# Mutating a nanobody against an ArnR1-like winged helix-turn-helix protein

The target, an ArnR1-like winged helix-turn-helix domain-containing protein from the TACK group: MSVLMDAHLRILRRLERAGPEGVVASELIPDRVAREFVLKYLASKGLIVRRRKFRGERVFITTKGLVLLRDYGDGVT

The starting nanobody, numbered sequentially rather than by an antibody scheme: EVQLVESGGGLVQAGGSLGLSCSASGLTSSLLFMGWYRQAPGKQREFVARIYITGTIFYADTVKGRFTISRDNAKNTVYLQMNSLKPEDTAVYYCSSAPAGRPPYWGQGTLVTVSS

A model of the two together, with the target as the first chain:
């Protein structure tokens, strides 16, 4: 099993719960190097949107990300 | 261009029920979510309920079991059924929604007053 896949799902579920205000990127992944690696990957897959706000970057889930969470949850639990 | 219009607010006795609705217009794309927030006098606006385009629903802990959110995607309308109302539910209720990747839009709000 891929450790990255589990971590990706946890991030997406947190974004789903947070709703329209999203989550500050550093609160999602405190380590700067890991944060850039993971967020670039999720964005490249169309699962998140990254936006620069006044005091930092916020991250939001996309429809594709929501669909991925629904399919994974329905199939694995 | 997107407009959200809430309706259904009013005065109700504690223990009673009230239904809110919110219609979205001016859309050029599907809405990622529709949801409800509320703001009591002198307090910060707080999350109440949200339903995503996938059908996934979230509630604030303070309303779970009493409130029910539902959505009609064909009409771009969200509903909030509020049961077992308490005076602490008194607030202006705001509808919120957005397409994916866009900042949320907000309605002007509808007042709900729950008398003891």
């Amino acid at each position: 099993m891929s450790v990255l896949m589990d971590a990706h799902l946890r991030i997406l579920r947190r974004l789903e719960r947070a709703g329209p205000e999203g989550v500050v990127a550093s609160e999602l992944i405190p380590d700067r190097v890991a944060r850039e690696f993971v967020l670039k990957y999720l964005a490249s897959k169309g699962l998140i949107v990254r936006r620069r706000k006044f005091r930092g970057e916020r991250v939001f889930i996309t429809t594709k990300g929501l669909v991925l969470l629904r399919d994974y949850g329905d199939g694995v639990t | 261009e997107v407009q959200l219009v809430e309706s259904g607010g009013g005065l109700v006795q504690a223990g009673g029920s009230l239904g809110l609705s919110c219609s979205a217009s001016g859309l050029t794309s599907s809405l990622l979510f529709m949801g409800w927030y509320r703001q009591a006098p002198g307090k910060q606006r707080e999350f109440v309920a949200r339903i995503y385009i996938t059908g996934t629903i979230f509630y604030a802990d303070t309303v779970k079991g009493r409130f029910t959110i539902s959505r009609d995607n064909a009409k771009n309308t969200v509903y909030l059924q509020m049961n077992s109302l308490k005076p602490e539910d008194t607030a202006v209720y705001y509808c919120s929604s957005a397409p994916a990747g866009r900042p949320p839009y907000w309605g002007q709000g509808t007042l709900v007053t729950v008398s003891s």

All structures and changes in binding described here were computed, not measured.

## 1. Y52A

The starting design served as the first template. Its Y52, in CDR2, hydrogen-bonded to the backbone of target E16 and rested against E16 and L66. Y52A probably left the binder holding the target less tightly, and was not kept.

Alanine only grazed target L66. Binder L32 and F33 picked up contacts nearby, but these apparently could not replace the ring and its hydrogen bond.

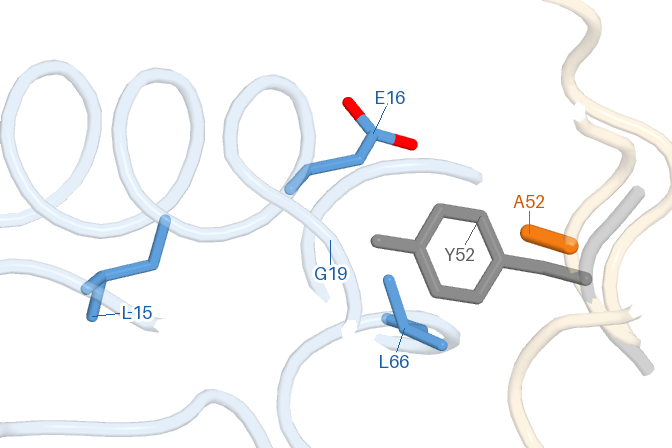
Y52A near target E16 and L66, with the old side chain gray, the new one orange and target residues blue. Here and below, any dashes link polar atoms that lie close in one sampled model; the discussion ignores those that don't recur across predictions.

## 2. P103Y

Binder P103, in CDR3, had no lasting contact with the target. When P103Y was introduced, predicted binding was essentially unchanged, and proline was retained.

The tyrosine reached target K53 and F60. Extra contact at this edge of the interface evidently did not guarantee a gain.

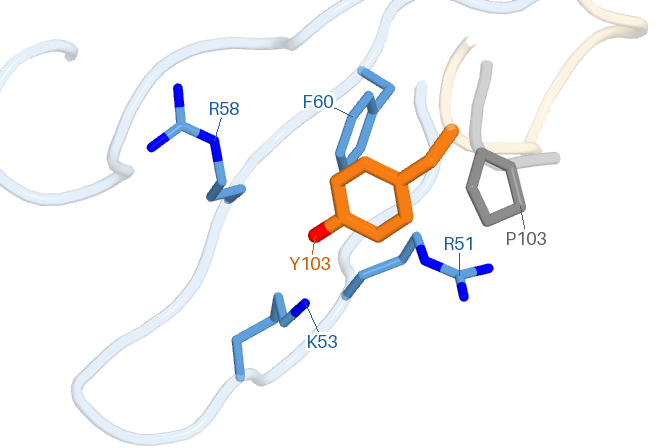
P103Y near target R51, K53 and F60.

## 3. T56A

Binder T56, in CDR2, only brushed target E16. The prediction was that T56A would leave binding much as it was, so the template stood.

Alanine brushed E16 just as lightly, suggesting that the threonine hydroxyl had contributed little.

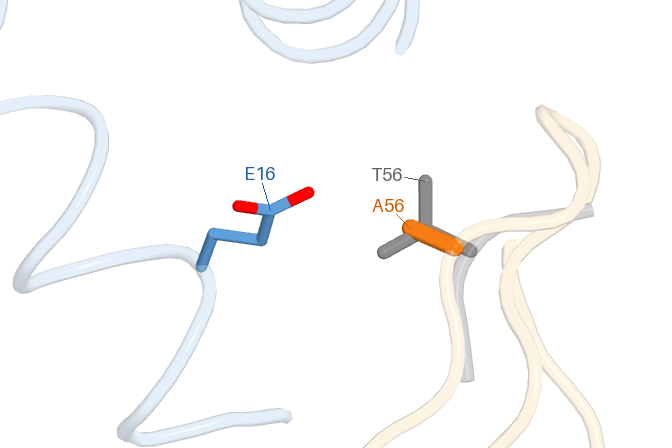
T56A beside target E16.

## 4. F33I/R50F/Y52F/I53F

Binder F33, in CDR1, lay against target P20. In CDR2, R50 hydrogen-bonded to the backbone of target E16 and R17 and covered G19 and P20, Y52 bonded to the E16 backbone, and I53 skimmed T63. Benchmarked against the template, F33I/R50F/Y52F/I53F ranked far lower for predicted binding and was discarded.

The variant could not be placed reliably on the target. Phenylalanine side chains cannot donate the hydrogen bonds of arginine or tyrosine, a plausible cause, although the four mutations were not separated here.

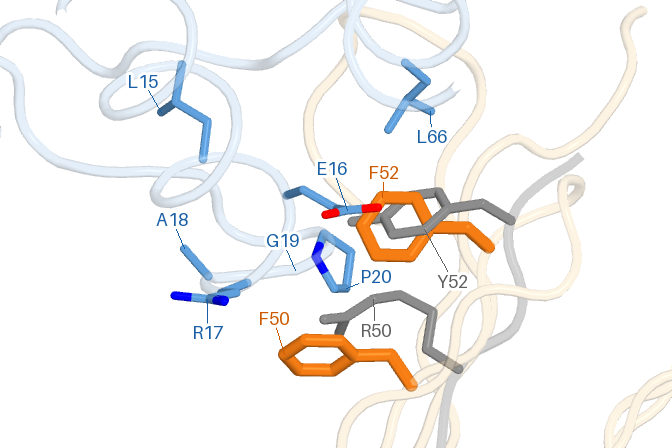
R50F and Y52F near target E16, R17, P20 and L66.

## 5. Y52F

This mutation removed only the hydroxyl of binder Y52, the residue that bonded to the target's E16 backbone and leaned on L66. In all likelihood, Y52F left the binder gripping far less tightly, and tyrosine stayed.

No dependable binding pose emerged, so this mutation alone could have accounted for variant 4. Both alanine and phenylalanine lack the hydroxyl, which pointed to its hydrogen bond as an anchor. The contacts did not explain why phenylalanine fared worse than alanine.

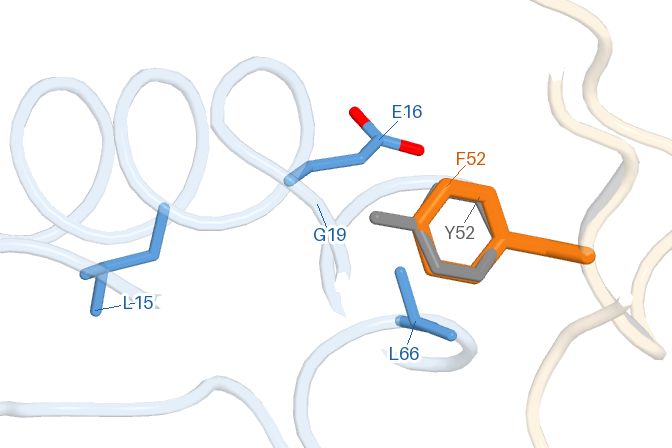
Y52F near target L15, E16, G19 and L66.

## 6. F58Y

Binder F58, in CDR2, lay across target E16 and R17. With F58Y introduced, modelled binding improved, and this variant became the template.

Y58 kept both contacts and added a hydrogen bond to target E16, although binder T54 lost touch with target R70. The gain probably came from giving a well-placed ring a donor within reach of the glutamate.

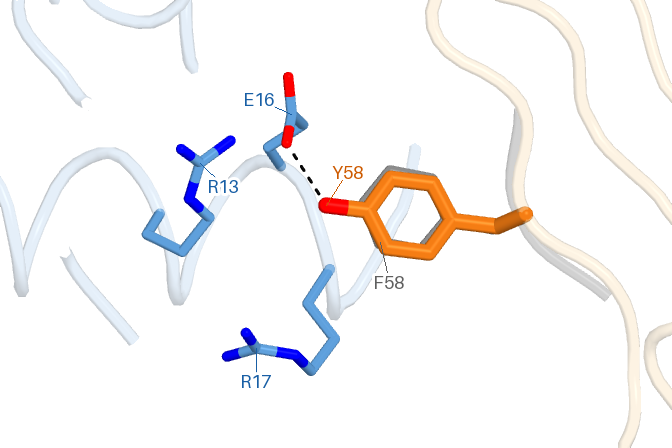
F58Y near target R13, E16 and R17.

## 7. R50P/Y52E/T54N/Y58F

In the new template's CDR2, R50 touched target P20, T54 sat against L66 and V67, and Y52 and Y58 both hydrogen-bonded to E16. Making R50P/Y52E/T54N/Y58F was predicted to compromise binding severely, and the set was dropped.

The modelling gave no trustworthy complex. Both tyrosine hydroxyls were gone, a negative charge had been put where it could face target E16, and proline may have distorted the binder's strand. Any of these could have contributed.

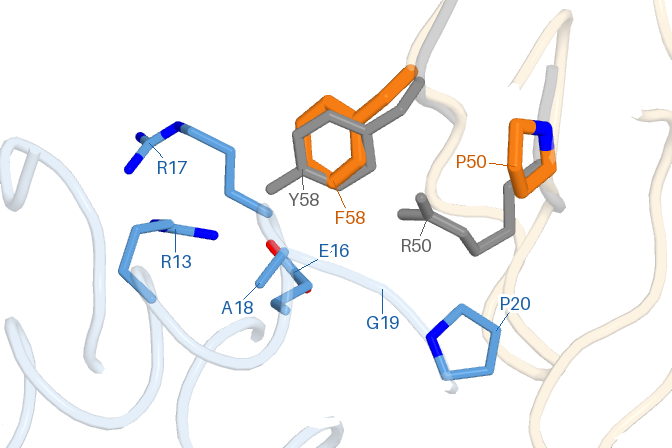
Y58F and R50P overlaid on the template's pose, near target E16, R17 and P20.

## 8. L32K/Y52L/T54A/G101A

Binder L32, in CDR1, met target T63 and L66, Y52 engaged E16 and L66, and T54 met L66 and V67. In CDR3, the backbone of G101 hydrogen-bonded to target R51. Set against the template, L32K/Y52L/T54A/G101A ranked far lower for computed binding and was rejected.

Its position on the target was uncertain. Losing Y52 may have sufficed, though a charge at 32 and a smaller side chain at 54 also seemed ill suited to the nonpolar patch around target L66.

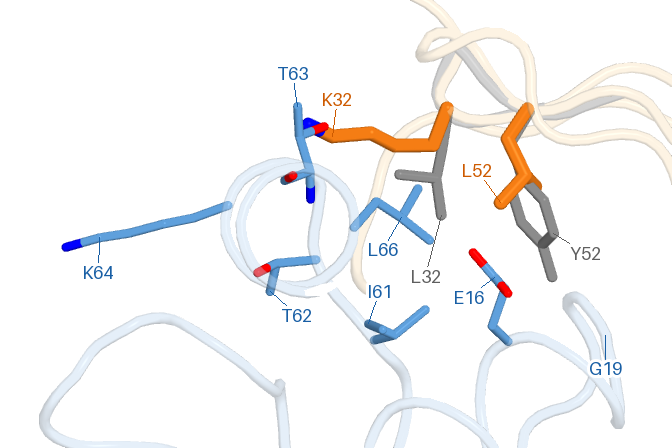
Y52L and L32K overlaid on the template's pose, near target E16, T63 and L66.

## 9. L32I/Y58R

Binder L32 touched target T63 and L66, while Y58 bonded to E16 and lay along R17. L32I/Y58R probably loosened the binder's hold, and was not carried forward.

I32 kept only the L66 contact. R58 formed a salt bridge with target E16 but came close to the positive charges of R13 and R17. That repulsion, the missing ring or the lost T63 contact may have outweighed the salt bridge.

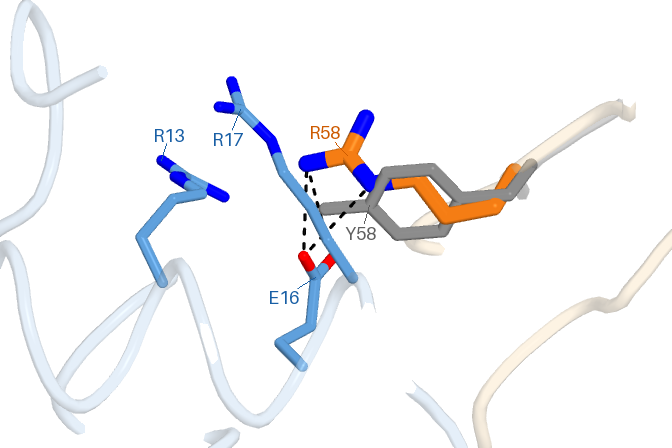
Y58R near target R13, E16 and R17.

## 10. L32Y/R50T/I53F/T56I

Binder L32 contacted target T63 and L66, and I53 lightly touched the same pair. R50 rested on target P20, and T56 on E16. When L32Y/R50T/I53F/T56I was introduced, predicted binding was greatly weakened, so the template was unchanged.

No convincing pose was found, even though both CDR2 tyrosines remained. Two new rings may have crowded the target helix bearing T63 and L66, or threonine may have been too short to replace R50.

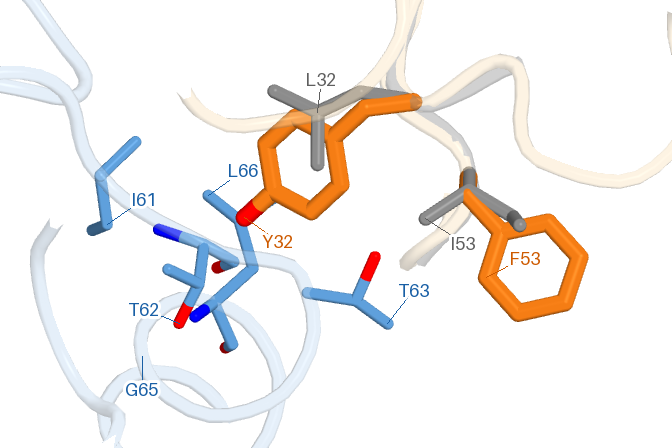
L32Y and I53F overlaid on the template's pose, near target T62, T63 and L66.

## 11. F33Q/G101S

Binder F33 lay against target P20, and the G101 backbone bonded to target R51. Binding was expected to suffer if F33Q/G101S were made, and neither mutation was kept.

Q33 still reached P20, while S101 touched target V49 and lacked the bond to R51. Aromatic rings stack well on proline, so glutamine may have been a poorer partner, but its effect could not be separated from that of the serine.

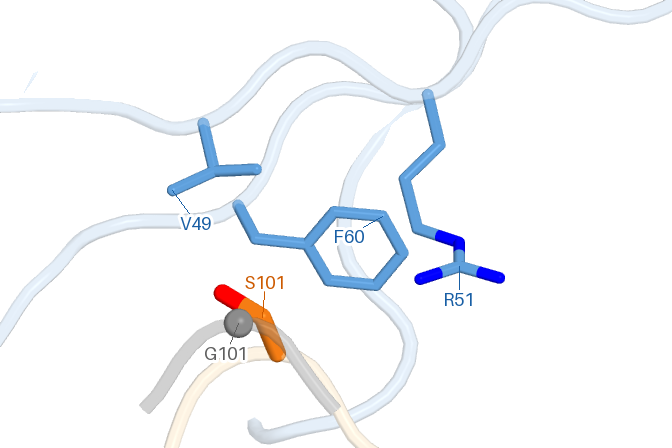
G101S near target V49, R51 and F60.

## 12. T28I/F33Y

In CDR1, binder T28 made no steady contact, and F33 faced target P20. Compared with the template, T28I/F33Y ranked higher for predicted binding and replaced it.

I28 remained off the target, and Y33 kept a ring against P20. Elsewhere, binder I53, T54 and A100 gained contacts with target T63, R70 and T62, respectively. The binder may have seated more closely, though neither mutation could be credited alone.

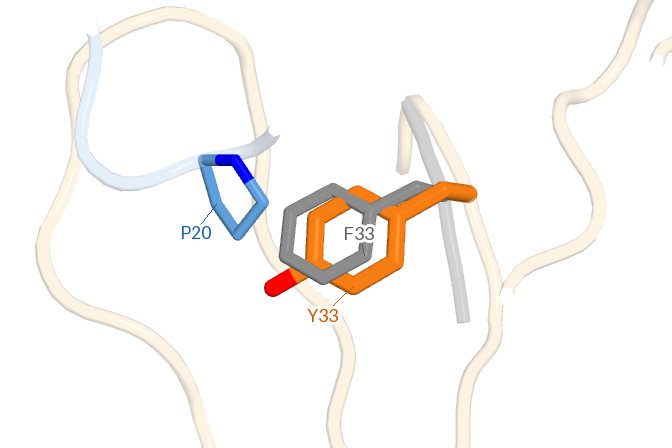
F33Y beside target P20.

## 13. L32I/Y52F/G101D/R102Y

Binder L32 now touched target T62, T63 and L66, and Y52 still bonded to the E16 backbone. In CDR3, G101 bonded to target R51, while R102 sat near that same positive charge. L32I/Y52F/G101D/R102Y probably left binding far weaker, and was set aside.

Again no reliable complex resulted. The CDR3 mutations might have suited R51 electrostatically, but any benefit was hidden, most likely by Y52F, which had been so damaging alone.

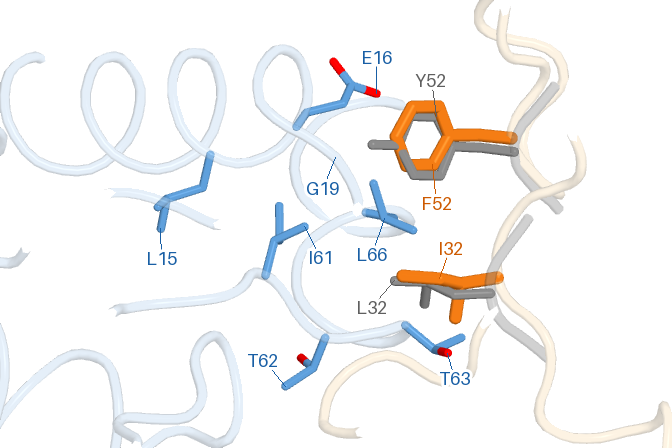
L32I and Y52F near target E16, T62, T63 and L66.

## 14. I53V/T56R/A98G/P99G

Binder I53 rested on target T63 and T56 on E16, whereas A98 and P99, in CDR3, had no persistent contacts. Once I53V/T56R/A98G/P99G was introduced, computed binding improved, and all four mutations entered the template.

R56 lay against target E16 and formed a salt bridge with it, despite the nearness of R13 and R17. Unlike the arginine in variant 9, it joined Y58 rather than replacing it, which may explain the difference. V53 only skimmed target T63 and L66, the new glycines made no steady contact, and G101 lost its bond to target R51. The salt bridge was a plausible source of the gain, but it was not tested alone.

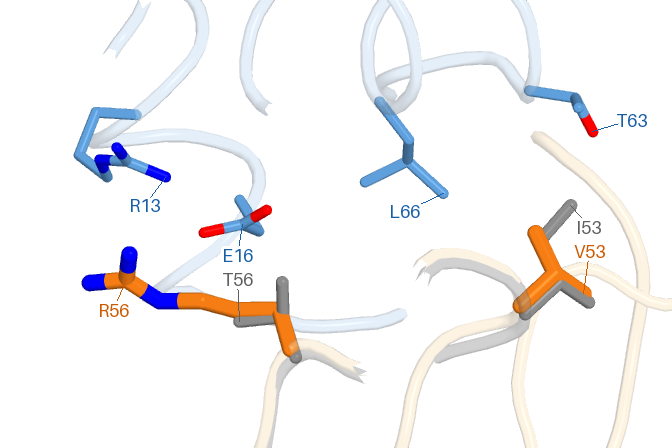
T56R and I53V near target R13, E16, T63 and L66.

## 15. Y58V

Binder Y58 hydrogen-bonded to target E16 and lay across E16 and R17. Y58V was predicted to compromise binding, so tyrosine was retained.

Valine scarcely reached E16 and lost R17. Together with the phenylalanine and arginine results, this suggested that the position benefited from both a broad ring and a hydroxyl.

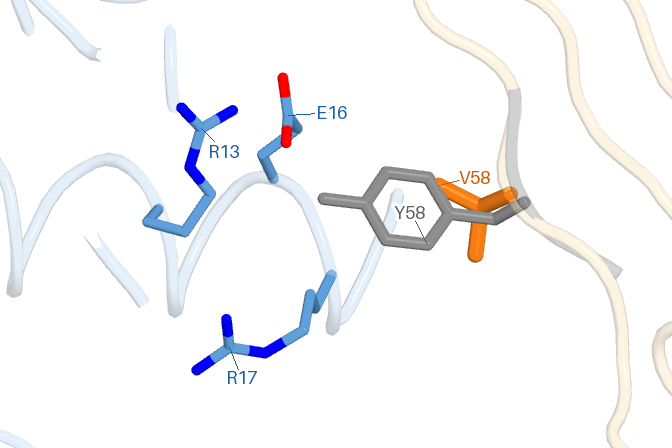
Y58V near target R13, E16 and R17.

## 16. I28V

Binder I28, in CDR1, had no steady contact with the target. Benchmarked against the template, I28V ranked about equally for predicted binding and was not adopted.

Valine also stayed clear of the target, so one methyl group here presumably mattered little.

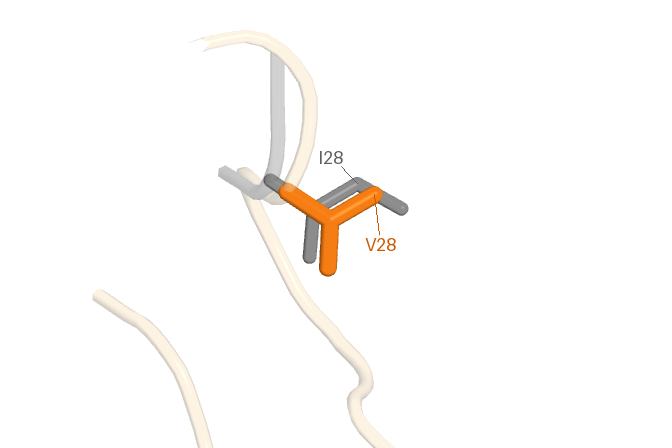
I28V, with no target residue close enough to be drawn.

## What the predictions favored

The best design was variant 14, which carried T28I/F33Y/I53V/T56R/F58Y/A98G/P99G relative to the start. It ranked far above the starting nanobody for predicted binding, and its interface was modelled with confidence.

Its sequence: EVQLVESGGGLVQAGGSLGLSCSASGLISSLLYMGWYRQAPGKQREFVARIYVTGRIYYADTVKGRFTISRDNAKNTVYLQMNSLKPEDTAVYYCSSGGAGRPPYWGQGTLVTVSS

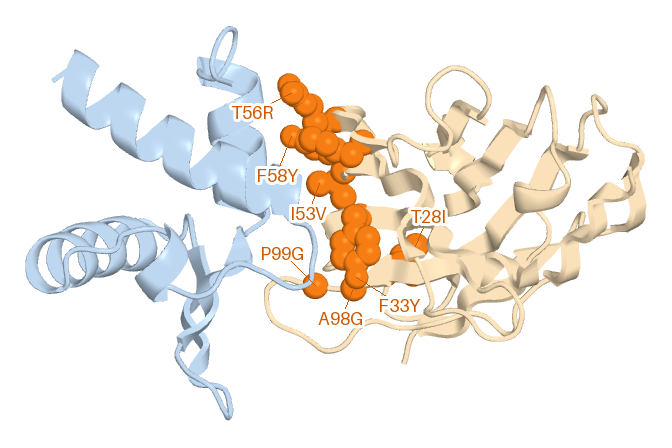
The final complex, with the target pale blue, the binder pale orange and side chains that differ from the start as orange spheres.

The predictions favored surrounding target E16 with hydrogen-bond donors from CDR2. Binder Y52 bonded to its backbone, and every variant that replaced this tyrosine fared worse. Y58 supplied a ring and a second bond, and R56 added a salt bridge, though its individual benefit was uncertain.

On either side, the better designs kept an aromatic residue at binder position 33 and arginine at 50 against target P20, with R50 also bonding to the R17 backbone. Modest, uncharged side chains, binder L32 and T54, covered the target surface formed by T62, T63, L66, V67 and R70. CDR3 seemed less decisive, since its bond to target R51 proved dispensable and added contacts at 103 brought no predicted gain.

The predictions argued most clearly against removing the hydroxyl at binder position 52 or the ring at 58. On weaker evidence from combined mutations, they also disfavored replacing R50 and putting bulky or charged side chains beside target T63 and L66.